How does a small protein get a grip on a surface made largely of glutamates and alanines? That was the problem posed by this mostly helical site on YjbR, a protein from Actinomycetes. Carboxylates are costly to take out of water, and methyl groups offer little to hold on to.

Here is the target's sequence: MPSFADVAALALELPGTEEGVRYGHRTWQVGGKVYAWERPFSKADIKRFGSTAPPSGPVLAVSVADLGEKEAVLAAGDDAFFTIPHFDGYAAVLVELDRVGTDALREALEEAWACVAPAEAVAAHLRTHRASGGGGASA

And here is the starting minibinder, 87 residues long: DDDDDDDDEDEAQMLLFQLRFRRIFRYLRRIEDLDKAEKIMKRLVASAMKLVKKSRPPLRRLKLKFVRRQVREFRQALRRRRRRRRR

Predicted complex (target, then binder):
Amino acid sequence: MPSFADVAALALELPGTEEGVRYGHRTWQVGGKVYAWERPFSKADIKRFGSTAPPSGPVLAVSVADLGEKEAVLAAGDDAFFTIPHFDGYAAVLVELDRVGTDALREALEEAWACVAPAEAVAAHLRTHRASGGGGASA
Amino acid sequence: DDDDDDDDEDEAQMLLFQLRFRRIFRYLRRIEDLDKAEKIMKRLVASAMKLVKKSRPPLRRLKLKFVRRQVREFRQALRRRRRRRRR
């Protein structure tokens, strides 16, 4: 099960990422723009769960590109990814680290990083990693 | 004199757009409720098209072609998945 140490290791592999602290919680940012952060629940968040118990393990927030991607991520059926009412209308999702696989976490961090990194940094990163997923099958 | 800097910026924006859009469709393919997947896809495409239309004309044309191809491939895959479930 990933920890915040694993989050840090994966995030720091992404170009220009720096770890910070905001309000006592770890953040991962590029160019001063935070794309992932520790997100424990506030008292208001807990109250909004009502009779449902909130997740008890460590929770990470990650940026997504827009609300449509947020909907697709949440509908894809990976129970590690969720949202809360405070995040309504906000382009980010929450990740329960006790449930997420390392591959899914890495993808989420890379996607979040790409949301805020300078376009040239993203392009350079993509060139270095070669778009092998396309397999040369399409023109 | 030329504007070669615009070409580099356009390439970077196109790669970023492709990355984001491929990830969207990867998530959509994982949705087991096929009717829900199609509804979400239509909303995502409608929202994306609003942003594509705001792009500079050369970049807009490329993004539009890319989106249309992704939608076509997704609909073909969705149709095959529906046939398998009817058997």
């Amino acid at each position: 099960m990933p920890s915040f140490a694993d989050v840090a290791a994966l995030a720091l592999e992404l170009p220009g990422t720096e770890e910070g602290v905001r309000y006592g919680h770890r953040t991962w940012q590029v160019g001063g723009k935070v794309y992932a952060w520790e997100r424990p629940f506030s008292k208001a968040d807990i109250k909004r769960f009502g009779s449902t118990a909130p997740p008890s393990g460590p929770v990470l927030a990650v940026s997504v590109a827009d609300l449509g991607e947020k909907e697709a991520v949440l509908a894809a059926g990976d129970d590690a990814f969720f949202t809360i009412p405070h995040f309504d209308g906000y382009a980010a999702v929450l990740v329960e680290l006790d449930r997420v696989g390392t591959d899914a976490l890495r993808e989420a961090l890379e996607e979040a990083w790409a949301c805020v990194a300078p376009a040239e940094a993203v392009a350079a990163h993509l060139r270095t990693h070669r778009a092998s997923g396309g397999g040369g099958a399409s023109a | 004199d030329d504007d070669d800097d615009d070409d580099d910026e356009d390439e970077a924006q196109m790669l970023l757009f492709q990355l984001r859009f491929r990830r969207i469709f990867r998530y959509l393919r994982r949705i087991e409720d096929l009717d829900k997947a199609e509804k979400i896809m239509k909303r995502l495409v409608a929202s994306a098209m609003k942003l594509v239309k705001k792009s500079r004309p050369p970049l807009r044309r490329l993004k539009l072609k890319f989106v249309r191809r992704q939608v076509r491939e997704f609909r073909q895959a969705l149709r095959r998945r529906r046939r398998r479930r009817r058997r």

Every structure and outcome here was computed, and none came from an assay. Each design made substitutions in the best binder so far, which I'll call the template.

The first design was Arg20Phe, in the binder's first helix, where the arginine lay against the target's Ala65. Its affinity was estimated to be far lower than the template's. No reliable bound structure emerged, but a phenyl ring probably suited this acidic neighborhood less than a positive charge did.

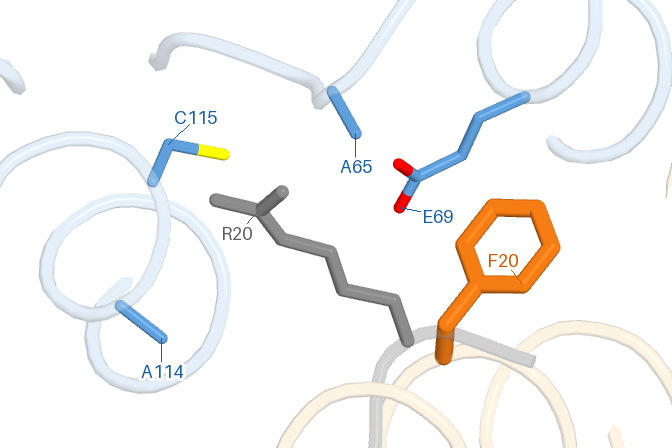
Arg20Phe, with the old side chain in gray, the new one in orange, and the target's Ala65, Glu69, Ala114 and Cys115 in blue. Dashes in these pictures mark polar contacts in a single prediction; the text goes by what most predictions agree on, which may be fewer bonds.

Asp8Ala, earlier in that helix, removed a carboxylate that only grazed the target's Glu120. It was predicted to leave binding about unchanged, and the template stayed. The alanine made no lasting contact, suggesting that little depended on this side chain.

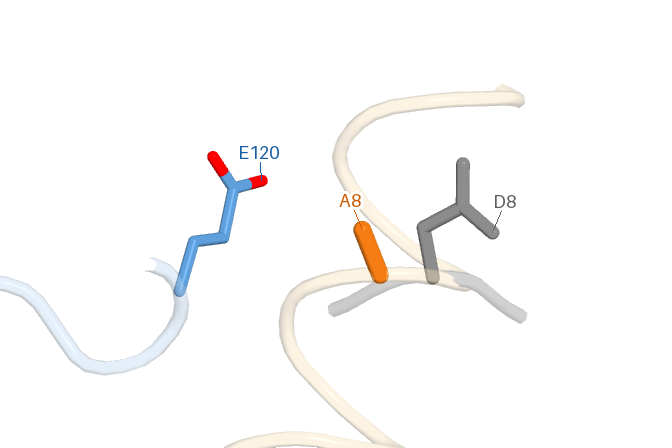
Asp8Ala beside the target's Glu120.

In the second helix, Ile40Leu reshaped a side chain resting on the target's Glu71 and Ala72. It shifted computed binding favorably and entered the template. Leucine touched the same residues, while the binder's Arg20 left the target's Ala65. Those contacts don't explain the gain, though leucine's greater preference for helices may have helped.

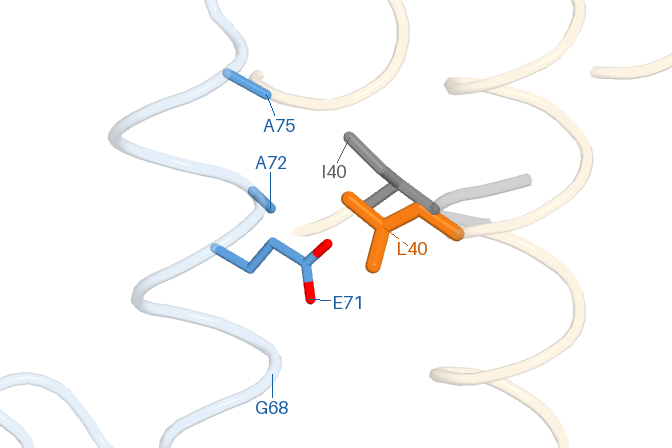
Ile40Leu with the target's Gly68, Glu71, Ala72 and Ala75.

Arg26Asp reversed a first-helix charge that formed salt bridges with the target's Glu107 and Glu111. Estimated affinity fell far below the template's. The binder could not be placed with confidence, plausibly because attraction to those glutamates had become repulsion.

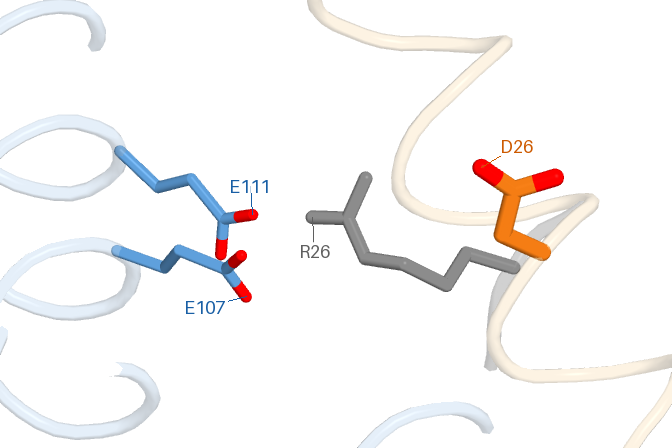
Arg26Asp, laid onto the template's pose, near the target's Glu107 and Glu111.

Leu16Phe enlarged a first-helix residue that leaned on the target's Val122. It was predicted to make a poorer binder. The ring kept that contact and reached the target's Ala114, and the binder's Arg20 returned to the target's Ala65. Despite the added contacts, the rigid ring may have fitted less comfortably.

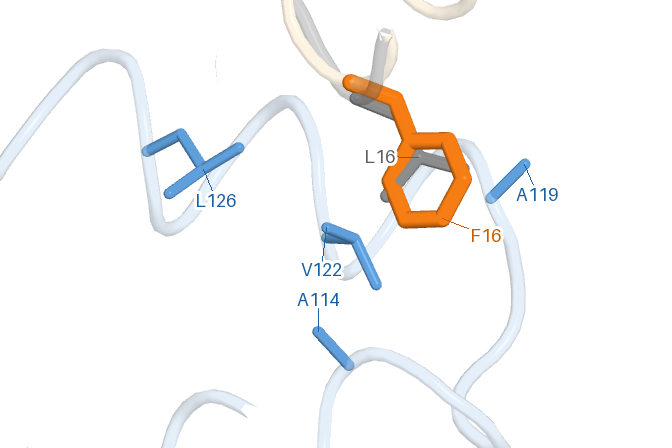
Leu16Phe among the target's Ala114, Ala119, Val122 and Leu126.

Arg30Glu + Ile31Met + Leu40Tyr spanned the first two helices and the loop between them. On the target, the arginine had touched Ala76, the isoleucine Ala75, and the leucine Glu71 and Ala72. Modelled binding shifted sharply for the worse, with no dependable complex. Added negative charge or the tyrosine's bulk could have been responsible.

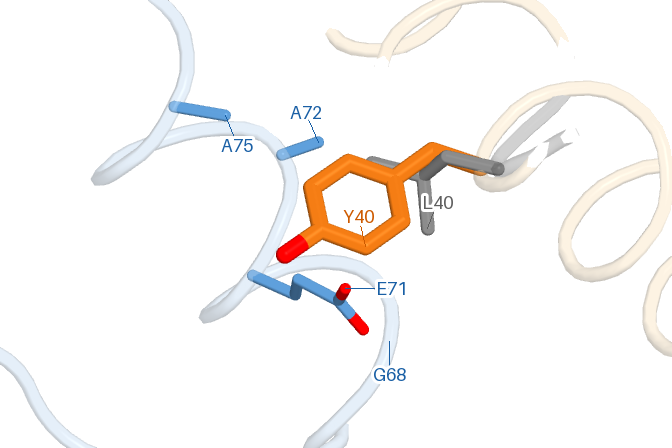
Leu40Tyr, laid onto the template's pose, with the target's Gly68, Glu71, Ala72 and Ala75.

Leu19Tyr replaced a first-helix leucine that sat against the target's Leu126. Affinity was estimated to be far higher, and this became the template. Tyrosine kept that contact and hydrogen-bonded to the target's Glu110, so its longer reach probably helped. Elsewhere, the binder's Leu16 gained the target's Ala123, and the binder's Arg26 lost its bridge to the target's Glu107.

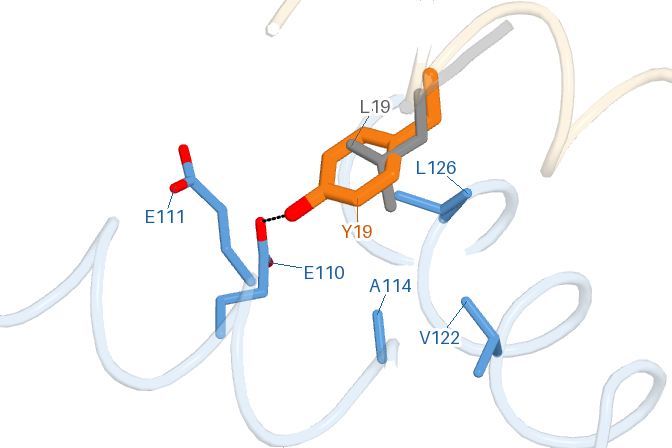
Leu19Tyr with the target's Glu110, Glu111, Ala114 and Leu126.

Leu44Asn put an amide in the second helix, where leucine covered the target's Gly68. Binding was predicted to be much the same, and the template kept leucine. Asparagine still covered the glycine, though the binder's Leu40 lost the target's Ala72. A hydrophobic side chain seemed optional here.

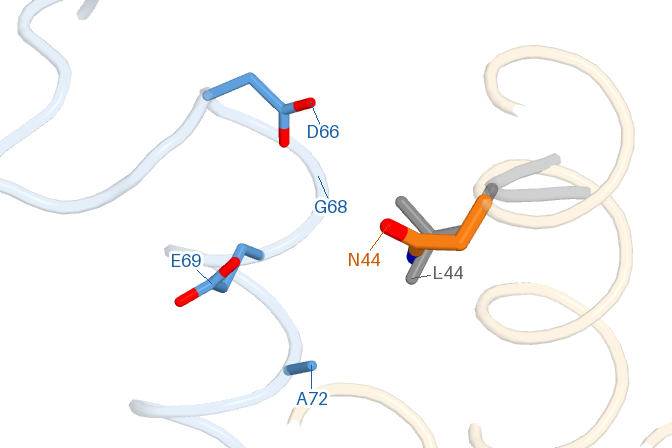
Leu44Asn near the target's Asp66, Gly68, Glu69 and Ala72.

Next came Leu15Trp + Arg20His + Arg30Trp, all in the first helix. On the target, the leucine had met Ala123, Arg127 and Arg130, the first arginine by now bridged Asp66 and Glu69, and the second touched Ala76. Computed binding moved strongly in the unfavorable direction. No trustworthy pose remained, so lost salt bridges and crowding by the tryptophans were both possible causes.

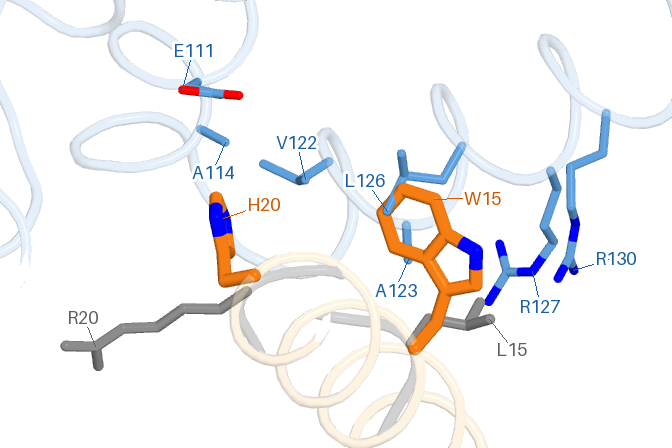
Leu15Trp and Arg20His, laid onto the template's pose, with the target's Ala114, Ala123, Arg127 and Arg130.

Asp8Glu + Leu15His + Arg20Lys + Ile31Leu altered the same leucine and bridging arginine, along with the residues beside the target's Glu120 and Ala75. Estimated affinity was far below the template's, and the binder's placement was uncertain. Most of these swaps looked conservative, but keeping a charge or an oily surface doesn't preserve shape. No single cause could be picked out.

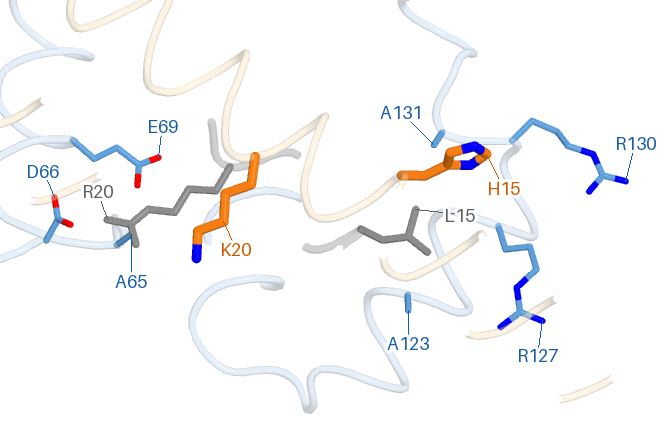
Leu15His and Arg20Lys with the target's Asp66, Glu69, Ala123, Arg127 and Arg130.

Then came Glu11Phe + Leu16Phe + Lys36Asn. On the target, the glutamate had paired with Arg127, the leucine had touched Ala119, Val122 and Ala123, and the second-helix lysine had brushed Glu71 and Ala75. A much poorer binder was predicted. The binder's Phe11 lay on the target's Arg127 without a salt bridge, Phe16 met the target's Ala114 and Val122, and contacts around the target's Glu111 rearranged. Leu16Phe had been unfavorable alone, and the lost charge pair may have added to the cost.

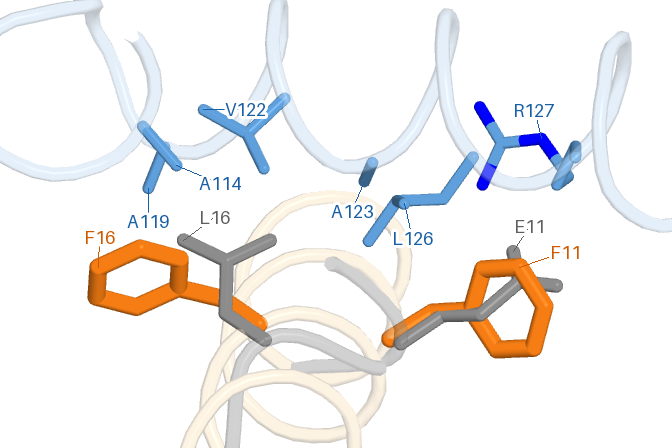
Leu16Phe and Glu11Phe with the target's Ala114, Val122 and Arg127.

Tyr19Phe + Tyr27Lys + Arg30Lys + Leu44Asn removed the hydroxyl bonded to the target's Glu110 and changed the residues on its Ala76 and Gly68. The binder's Tyr27, in the first helix, had covered the target's Ala72, Val73 and Ala76 and hydrogen-bonded to its Glu111. Together, the substitutions shifted predicted binding favorably, and all were carried forward.

The new Phe19 lay against the target's Glu110, Glu111, Ala114 and Leu126, suggesting that the ring mattered more than the hydroxyl. Lys27 stretched over the target's Ala72 and Val73 to form a salt bridge with its Glu111, Lys30 stayed on the target's Ala76, and Asn44 hydrogen-bonded to the target's backbone at Gly68. The binder's Arg26 also regained the target's Glu107. Any of these could have contributed.

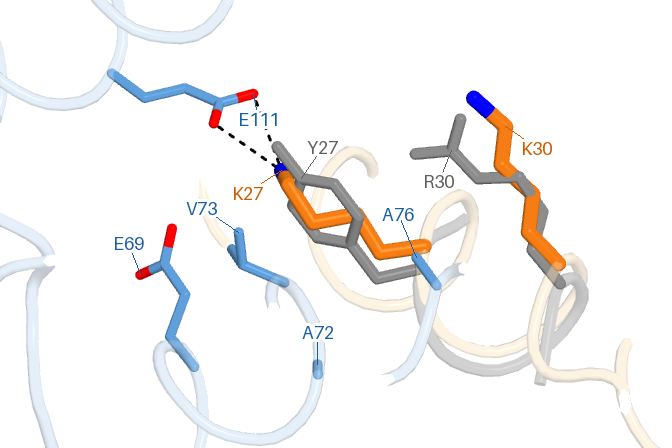
Tyr27Lys and Arg30Lys with the target's Ala72, Val73, Ala76 and Glu111.

Gln13Leu changed a first-helix residue that scarcely reached the target's Ala119. Affinity was estimated to be lower than the template's. Leucine made equally faint contact, so the interface offered no clear explanation.

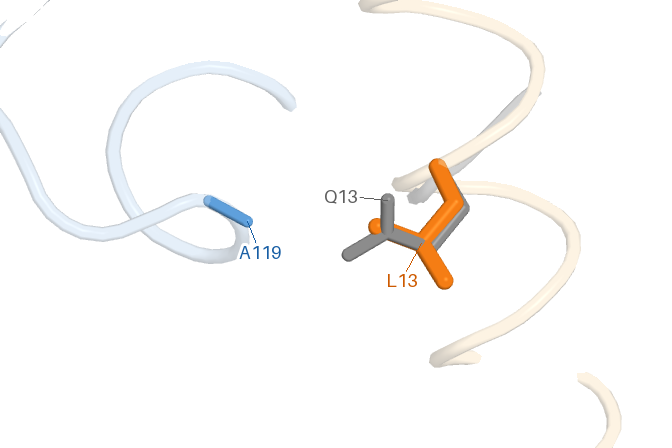
Gln13Leu beside the target's Ala119.

Asp8Tyr + Glu9Tyr + Gln13Trp + Lys27Met replaced residues skimming the target's Ala119, Glu120 and Arg127, plus the lysine paired with its Glu111. The result was predicted to be a far poorer binder. The aromatics made fuller contacts, but methionine, on the target's Ala72 and Ala76, gave up the salt bridge, and the binder's Arg22 came close to the target's Arg130. These electrostatic costs may have outweighed the added packing.

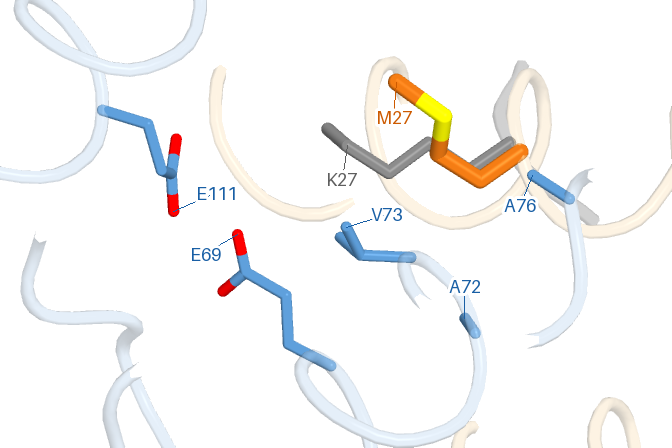
Lys27Met with the target's Ala72, Val73, Ala76 and Glu111.

Glu9Gln + Phe19Leu + Arg23Lys changed a marginal neighbor of the target's Glu120, the ring spanning its Glu110 and Leu126, and a first-helix arginine bridging its Glu110 and Glu111. Modelled binding took a large unfavorable turn. Leucine retained only the target's Leu126, and lysine only its Glu111. Given the earlier result with Leu19Tyr, losing the ring was a likely contributor.

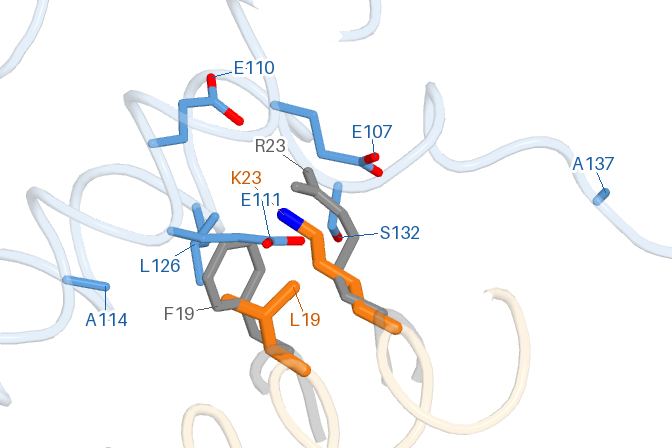
Arg23Lys and Phe19Leu with the target's Glu107, Glu110, Glu111, Ala114 and Leu126.

In Leu15Glu + Arg26Lys + Ala77Arg, the leucine had rested on the target's Ala123 and Arg127, the arginine had paired with its Glu107, and the third-helix alanine had no stable contact. Estimated affinity rose, making this the template. Glutamate kept the target's Ala123 and formed a salt bridge with its Arg127, lysine preserved the existing bridge, and the new arginine stayed out of the interface. The binder's Ala12 also gained the target's Ala119. The new charge pair was a plausible reason, though it was never tested alone.

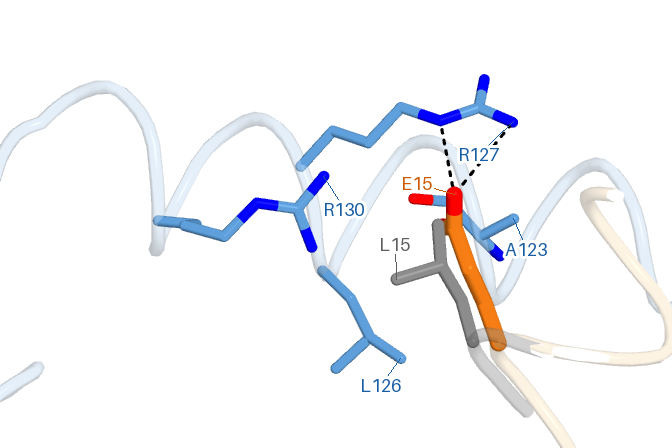
Leu15Glu with the target's Ala123, Leu126, Arg127 and Arg130.

Glu9Arg + Arg23Gln + Arg43Ala + Val45Ala replaced the arginine bridging the target's Glu110 and Glu111, a second-helix arginine bridging its Glu71, and two residues without lasting contacts. Binding was predicted to be about unchanged, and the template stayed. Glutamine hydrogen-bonded to the target's Glu107 and Glu111, perhaps compensating for the lost charge. The new arginine only brushed the target's Glu120, and neither alanine engaged the target.

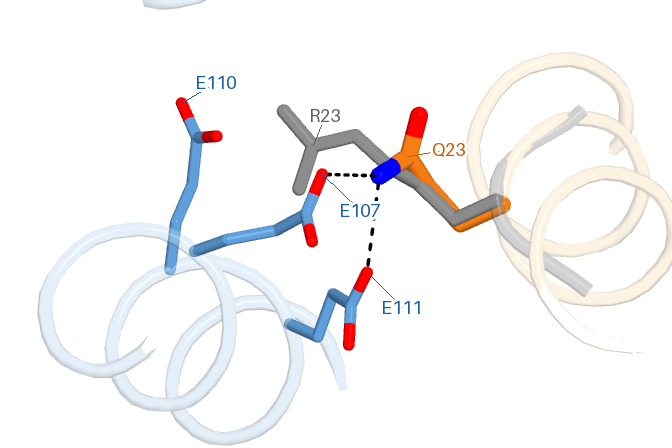
Arg23Gln with the target's Glu107, Glu110 and Glu111.

Arg43Asn changed only that second-helix arginine, which lay along the target's Leu67 and Gly68 while pairing with its Glu71. It left computed binding roughly where it was and wasn't adopted. Asparagine hardly reached the glutamate, so that salt bridge apparently contributed little.

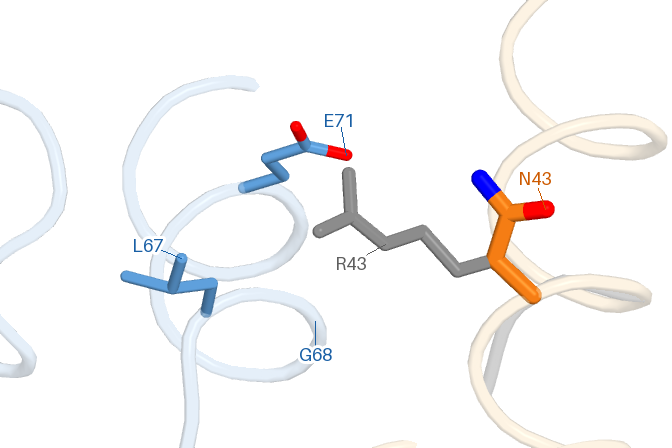
Arg43Asn with the target's Leu67, Gly68 and Glu71.

Ile24Val + Lys27Leu + Leu28Ile + Ser47Arg changed residues that, respectively, touched the target's Glu69, bridged its Glu111, rested on its Ala72 and grazed its Asp66. Affinity was estimated to be far lower than the template's. The new leucine covered the target's Ala72, Val73 and Ala76 without a salt bridge, and the new arginine met its Gly68. The binder's Arg23 traded a bridge to the target's Glu110 for one to its Glu107, and the binder's Asn44 lost a hydrogen bond. As with methionine, losing the polar tip at position 27 was a reasonable suspect.

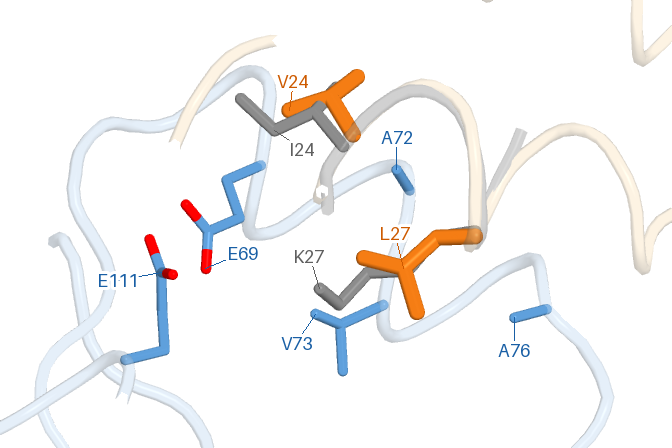
Lys27Leu and Ile24Val with the target's Glu69, Ala72, Val73, Ala76 and Glu111.

The best design overall therefore carried Leu15Glu + Leu19Phe + Arg26Lys + Tyr27Lys + Arg30Lys + Ile40Leu + Leu44Asn + Ala77Arg. It was predicted to bind far better than the starting design, with a confidently modelled interface.

Its sequence was: DDDDDDDDEDEAQMELFQFRFRRIFKKLRKIEDLDKAEKLMKRNVASAMKLVKKSRPPLRRLKLKFVRRQVREFRQRLRRRRRRRRR

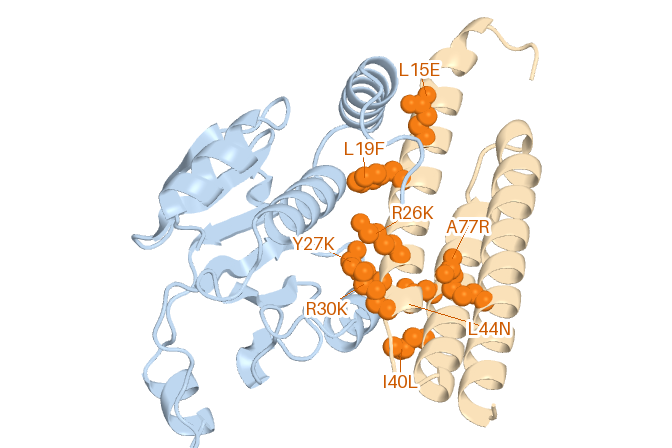
The whole final complex, with the target in pale blue, the binder in pale orange, and side chains that differ from the start as orange spheres.

So what did this target want? The predictions favored a first helix that combined fitted packing with complementary charge. The clearest preferences were an aromatic ring at binder position 19, leucine over phenylalanine at 16 and, in the second helix, leucine over isoleucine at 40. Facing the target's acidic residues, they favored arginine at 20, a positive charge at 26, and side chains at 23 and 27 able to form salt bridges or hydrogen bonds. Glutamates at 11 and 15 suited the target's Arg127. The evidence for positions 11, 15, 23 and 27 came only from combined substitutions, so it was less certain.

Binder positions 8, 43 and 44 were forgiving. What the predictions argued against was an acid at 26, a phenyl ring at 20, leucine at 13 and, more tentatively, a purely hydrophobic residue at 27. Extra contact from bulkier side chains was no guarantee of better predicted binding.